Engineer: The starting design is a nanobody against the bacterial plasmid stabilization protein ParE.

The target sequence is MAHIKLTRRANLDLVAIYDYSTEQWGEHVADEYINGLQNVLLLLQDNPKLLTYNPTISSRFQCFRHQKHWLICETIGDVIIVLTVLHTSMNLLENLKKYEPSLEQEAETLYKRLKN

The nanobody sequence is QVQLVESGGGLVQAGGSLRLSCAASGSIGRFNRMGWYRQAPGKQRELVAAIGIAGSTEYADSVKGRFTISRDNAKNTVYLQMNSLKPGDTAVYYCNLVGFIDYSLYRYWGQGTQVTVSS

How does it sit?

Analyst: All structures and binding outcomes here come from computation, not measurement. Numbering runs sequentially along each chain, with no antibody scheme.

In CDR1, the binder's R30 forms a salt bridge with the target's D19, and F31 rests against a helical patch. CDR2 gathers backbone hydrogen bonds around the target's D31. In CDR3, the binder's Y103 and L105 pair backbone to backbone with the target's strand at L6 and I4, while V98, F100 and L105 cover nearby leucines.

Engineer: Swaps are always in the binder, and each trial is compared with the best design so far, the parent sequence. We begin with N to Y at position 32, G to L at 52 and Y to W at 103. N32 grazes the target's Q38, G52 grazes its D31 and N35, and Y103 lies against its L6 and N11. Is predicted binding better, worse or the same?

Analyst: Far worse. No reliable pose emerges. Every swap adds bulk, so crowding is plausible, but none can be singled out.

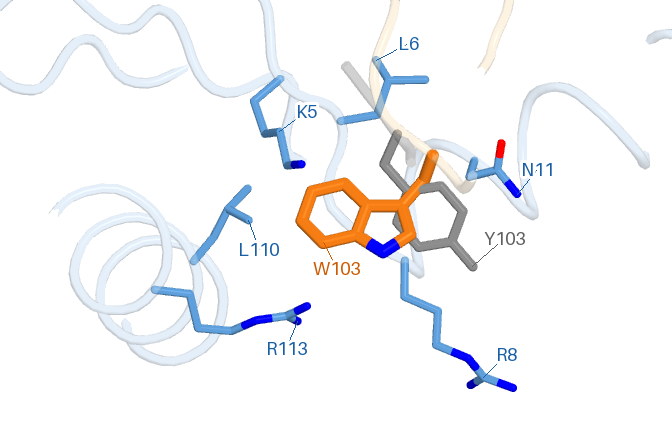
Y to W at 103, overlaid on the earlier pose near the target's L6 and N11, with the old side chain gray, the new one orange and target residues blue. These views use one predicted model apiece and draw its polar contacts as dashes; only those that persist from model to model count as bonds in the text.

Engineer: Next is F to G at position 31. The ring touches the target's V15, Y18 and I34, and the backbone hydrogen-bonds to its Q38. Does the variant bind more tightly or more loosely in the model?

Analyst: Much more loosely. The backbone bond survives, but the side-chain packing is gone. Burying a large hydrophobic group in this patch appears central to the interface.

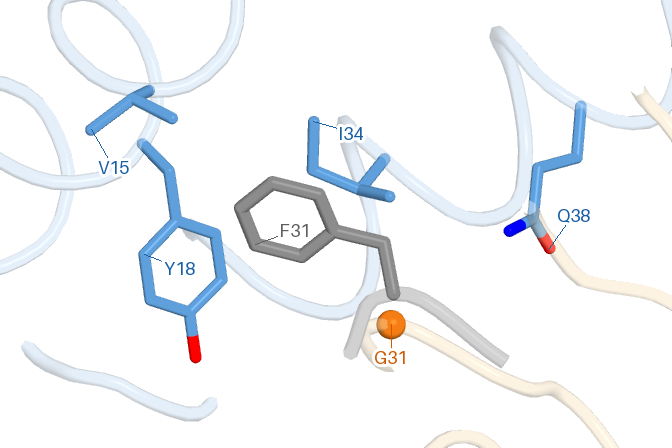
F to G at 31, with the target's V15, Y18, I34 and Q38.

Engineer: Take E to N at position 58 with V to P at 98. E58 only brushes the target's N39, while V98 sits against its Q38 and L42. Is predicted binding enhanced?

Analyst: No, greatly diminished, and the binder has no dependable placement. Proline removes a backbone NH and could distort the base of CDR3, though the swaps aren't separated.

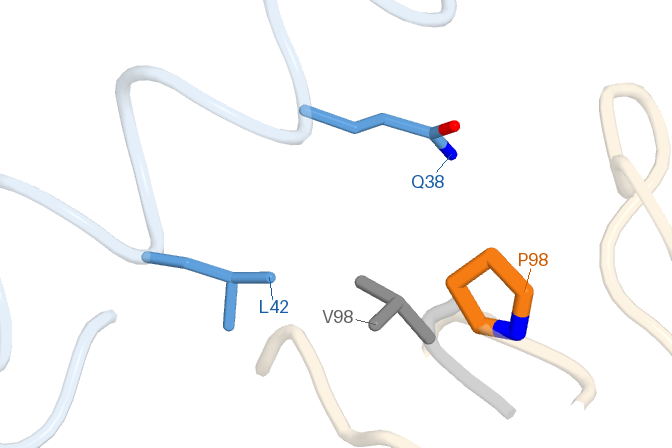
V to P at 98, with the target's Q38 and L42.

Engineer: Now I to V at position 53, whose backbone bonds to the target's D31. Tighter or looser in the prediction?

Analyst: Neither, really. Valine keeps that bond, which probably explains why a slightly shorter side chain is tolerated. The parent sequence stays.

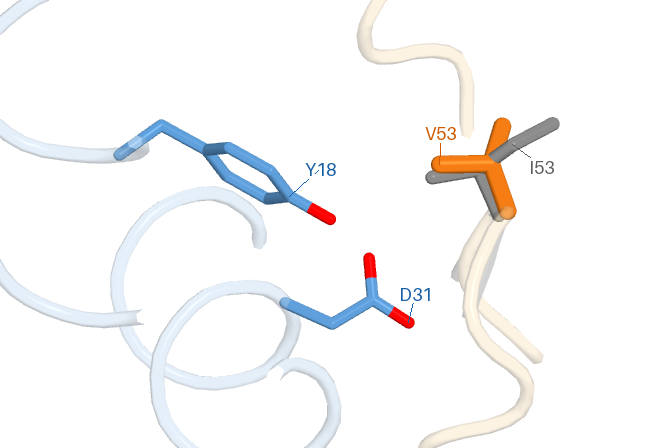
I to V at 53, with the target's Y18 and D31.

Engineer: This trial has G to S at position 52, G to R at 55 and E to H at 58. G52 and E58 make only glancing contact, while G55's backbone bonds to the target's D31. Better, worse or the same?

Analyst: Predicted to be far worse. S52 gains a hydrogen bond to the target's D31, but binder positions 53 through 56 lose their backbone bonds to it. R55 and H58 find no lasting partner. Replacing the glycines may reshape the turn that cradles this aspartate.

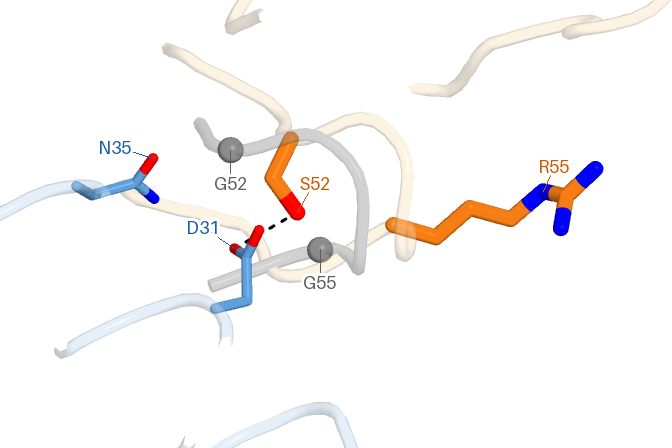
G to S at 52 and G to R at 55, with the target's D31 and N35.

Engineer: What about F to I at position 100, which contacts the target's L6 and L41? More tightly bound, or more loosely?

Analyst: It is expected to bind about as well, so the parent sequence is unchanged. I100 keeps the target's L6 but loses L41. The binder's V98 leaves the target's Q38, and Y103 picks up its T7. A smaller hydrophobic side chain seems sufficient here.

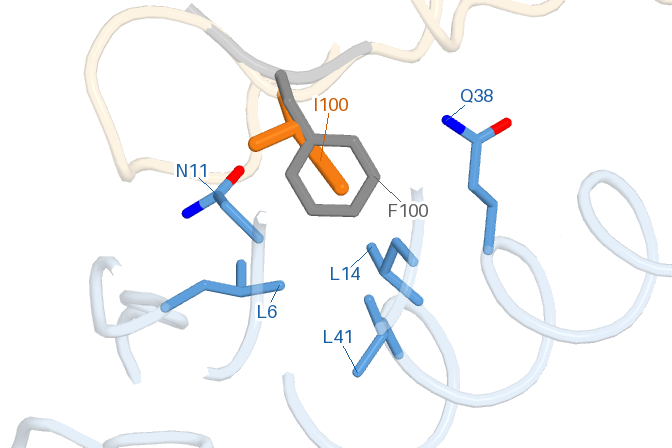
F to I at 100, with the target's L6, L14 and L41.

Engineer: Next comes Y to R at position 106, where the tyrosine has no consistent target contact. Is binding enhanced?

Analyst: Yes, enhanced in the prediction, and this becomes the parent sequence. R106 lies near the target's K5, a like charge. The binder's Y103 gains contact with the target's T7, but R107 loses its packing against L42 and its salt bridge to D46. These contacts don't explain the gain.

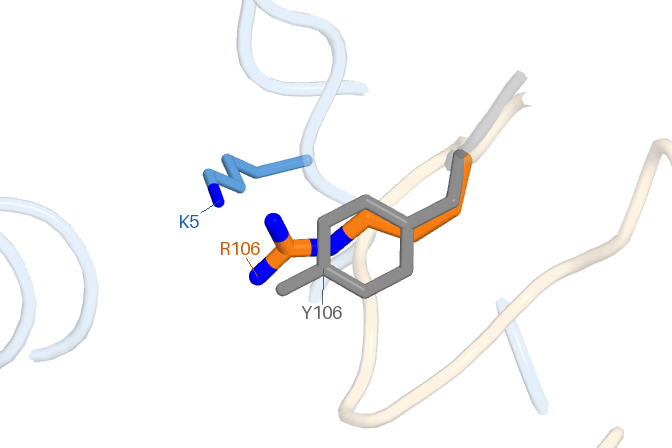
Y to R at 106, with the target's K5.

Engineer: Consider A to I at position 54, V to T at 98 and L to Y at 105. A54 touches the target's E27 and D31, V98 its Q38 and L42, and L105 its I4, L41 and L42. Tighter or looser?

Analyst: Far looser by prediction, with no trustworthy pose. Added bulk at 54 or 105, or a hydroxyl beside the target's leucine at binder position 98, could each contribute.

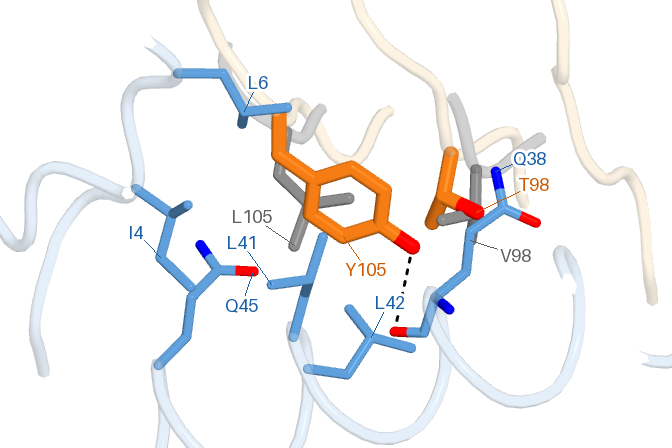
L to Y at 105 and V to T at 98, with the target's I4, Q38, L41 and L42.

Engineer: Now S to A at position 56, S to T at 104 and R to Q at 107. S56 touches the target's H28, D31 and E32 and hydrogen-bonds to D31 and N35. S104 bonds to its K5, and R107 skims its L42. Better, worse or the same?

Analyst: Better in the model, and all the swaps enter the parent sequence. A56 gives up the hydroxyl's bonds but keeps the backbone bond to the target's D31 and packing against D31 and E32. T104 still bonds to its K5, and Q107 still skims its L42. Threonine's preference for strands might help, but no swap can be credited individually.

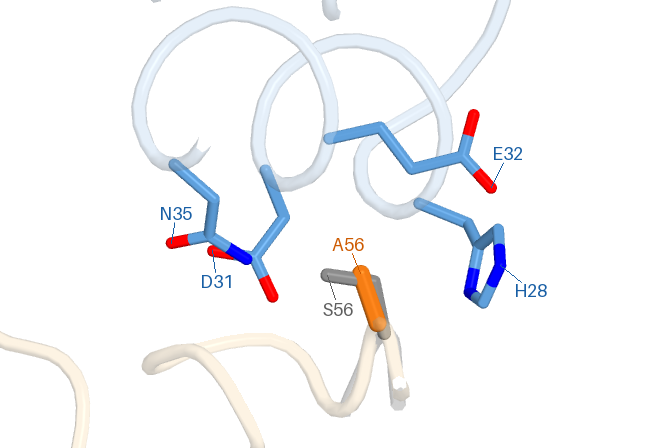
S to A at 56, with the target's H28, D31, E32 and N35.

Engineer: Then R to N at position 33, G to H at 55 and T to D at 104. R33 lies along the target's N35 and bonds to its N39, G55 bonds to its D31, and T104 to its K5. More tightly or more loosely?

Analyst: More loosely, as computed. N33 bonds to the target's N35 instead, H55 keeps the backbone bond, and D104 forms a salt bridge with its K5. Meanwhile, contacts the parent sequence makes from F31 to the target's L14 and from I53 to its Y18 disappear. The new polar pairings may not repay the lost packing.

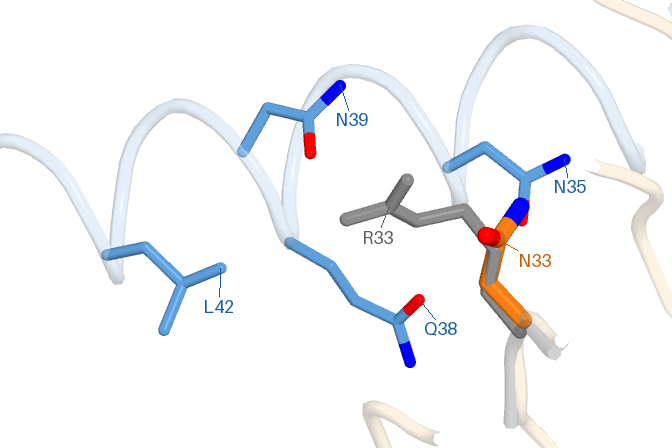
R to N at 33, with the target's N35, Q38 and N39.

Engineer: Take G to S at position 52 with D to Y at 102. G52 is just within reach of the target's D31 and N35, and D102 has no regular partner. Is binding enhanced?

Analyst: No, predicted binding is sharply diminished. Y102 finds no partner either. S52 bonds to the target's D31, while the binder's I53 and G55 lose their backbone bonds to it. Both serine variants show that loss, suggesting that serine displaces a better arrangement.

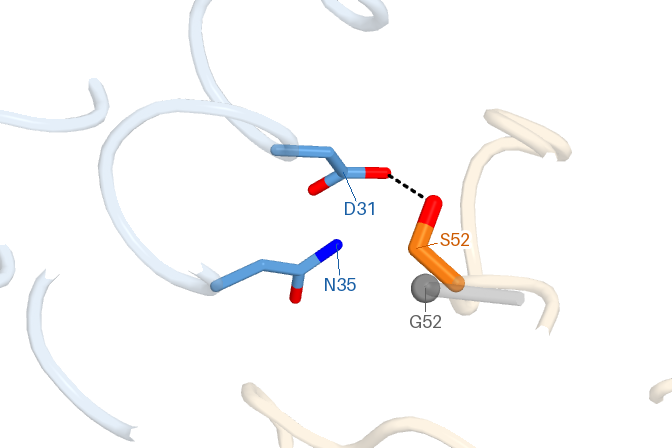
G to S at 52, with the target's D31 and N35.

Engineer: How about G to N at position 52 and A to D at 54? Both sit by the target's D31, and A54 also touches its E27. Tighter or looser?

Analyst: Much looser in the prediction, which yields no convincing pose. Aspartate could be repelled by those acidic residues, and asparagine could crowd the turn.

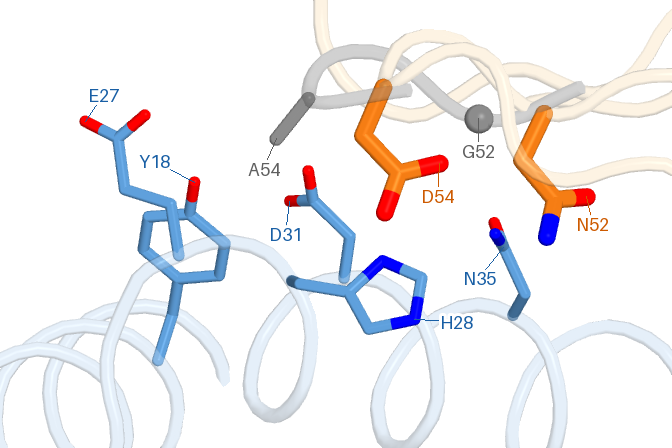
A to D at 54 and G to N at 52, with the target's E27, D31 and N35.

Engineer: Next are A to V at position 54, D to G at 102 and Y to V at 103. A54 meets the target's E27 and D31, D102 has no stable contact, and Y103 lies against its L6 and N11. Better, worse or the same?

Analyst: Computed to be far worse. V54 keeps alanine's contacts, and G102 stays unengaged. V103 holds the backbone bond to the target's L6 but loses the ring's packing, a likely part of the cost.

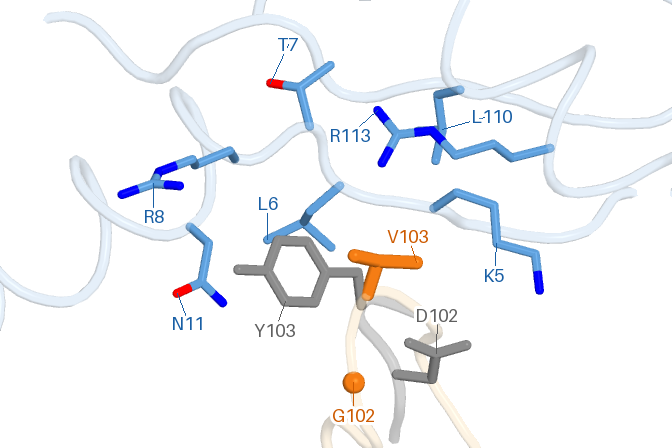
Y to V at 103 and D to G at 102, with the target's L6, N11 and R113.

Engineer: And Y to V at position 103 alone, replacing that same ring? More tightly or more loosely?

Analyst: More loosely in the model. Again the backbone bond stays and the packing goes, and a new salt bridge from the binder's D102 to the target's R113 doesn't compensate. The ring evidently contributes. The previous drop was larger, so the swaps at 54 or 102 probably added a cost.

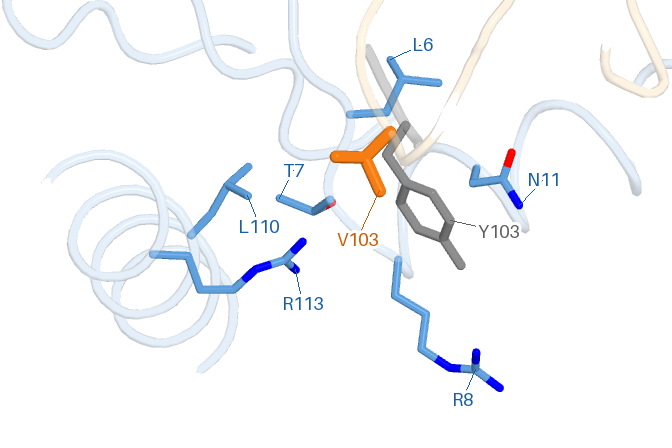
Y to V at 103, with the target's L6, N11 and R113.

Engineer: Now G to E at position 52 and T to S at 104. G52 brushes the target's D31 and N35, and T104 bonds to its K5. Is binding enhanced?

Analyst: No, it is predicted to be heavily diminished, with no settled pose. Serine worked at 104 in the starting design, so suspicion falls on the bulky, negative glutamate beside the target's D31.

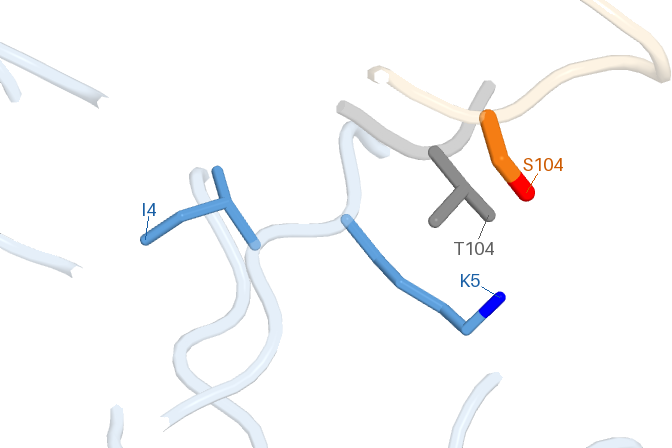
T to S at 104, overlaid on the earlier pose, with the target's I4 and K5.

Engineer: What of L to A at position 105, which touches the target's I4, L41 and L42 and pairs with I4's backbone? Tighter or looser?

Analyst: Far looser, as modelled. Alanine keeps both interactions with the target's I4 but cannot reach its leucines, and the binder's Y103 loses its packing against L6. Leucine seems to anchor CDR3 by bridging the target's strand and helix.

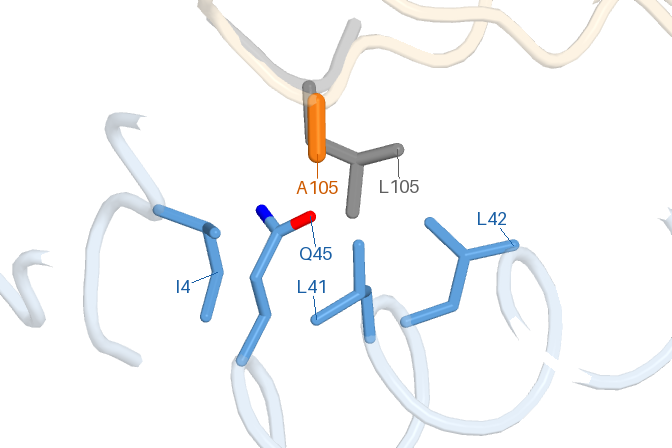
L to A at 105, with the target's I4, L41 and L42.

Engineer: Take R to I at position 33 with F to I at 100. R33 contacts the target's N35 and N39, and F100 now reaches its L6, L14, Q38 and L41. Better, worse or the same?

Analyst: Predicted to be better, so both swaps are kept. I33 loses the bond to the target's N39 but lies against its N35 and Q38, while I100 retains only L6. The binder's R30 gains contact with the target's V15, and F31 and V98 lose their links to its Q38. The swap at 100 was neutral in an earlier parent sequence, which hints that compact packing at 33 helps, though that swap is never tested alone.

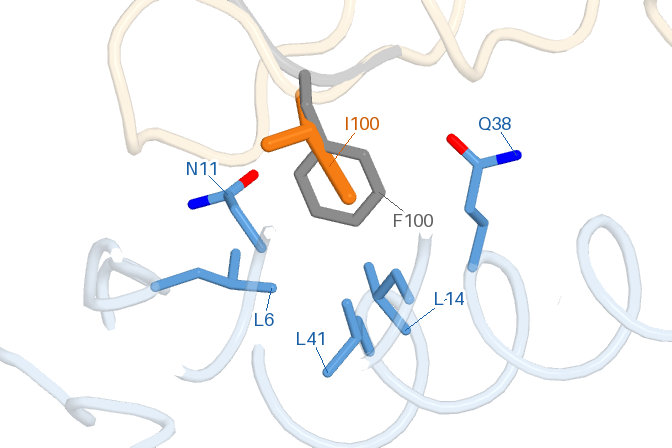
F to I at 100, with the target's L6, L14, Q38 and L41.

Engineer: Which design is best overall?

Analyst: That one, with I33, A56, I100, T104, R106 and Q107. Its predicted binding is far better than the starting design's, and the modelled interface is confident.

Its sequence is QVQLVESGGGLVQAGGSLRLSCAASGSIGRFNIMGWYRQAPGKQRELVAAIGIAGATEYADSVKGRFTISRDNAKNTVYLQMNSLKPGDTAVYYCNLVGIIDYTLRQYWGQGTQVTVSS

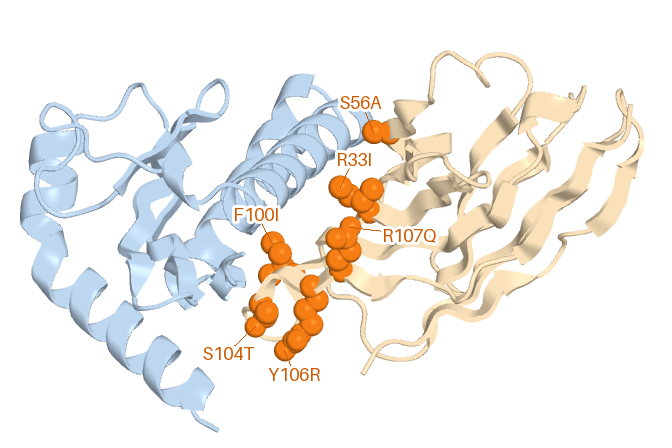
The final complex, with the target pale blue, the binder pale orange and side chains that differ from the start as orange spheres.

Engineer: What does this target want from a binder?

Analyst: The predictions favor substantial hydrophobic side chains at the anchors: F31 against the target's L14, V15, Y18 and I34, and L105 against its I4, L41 and L42. They also favor an aromatic ring at binder position 103, beside the backbone pairing with the target's strand.

Around the target's D31, they favor a small-residue CDR2 turn that offers backbone hydrogen bonds. Every variant replacing the binder's G52 fares far worse, though always with other swaps present.

The binder's R30 keeps its salt bridge to the target's D19, T104 bonds to its K5, and V98 covers its L42. Isoleucine fits at binder positions 33 and 100, and R106 is favored for unclear reasons.

The predictions argue against shrinking the anchors, placing bulk or negative charge in the CDR2 turn, or trading packing and backbone bonds for a new side-chain hydrogen bond or salt bridge.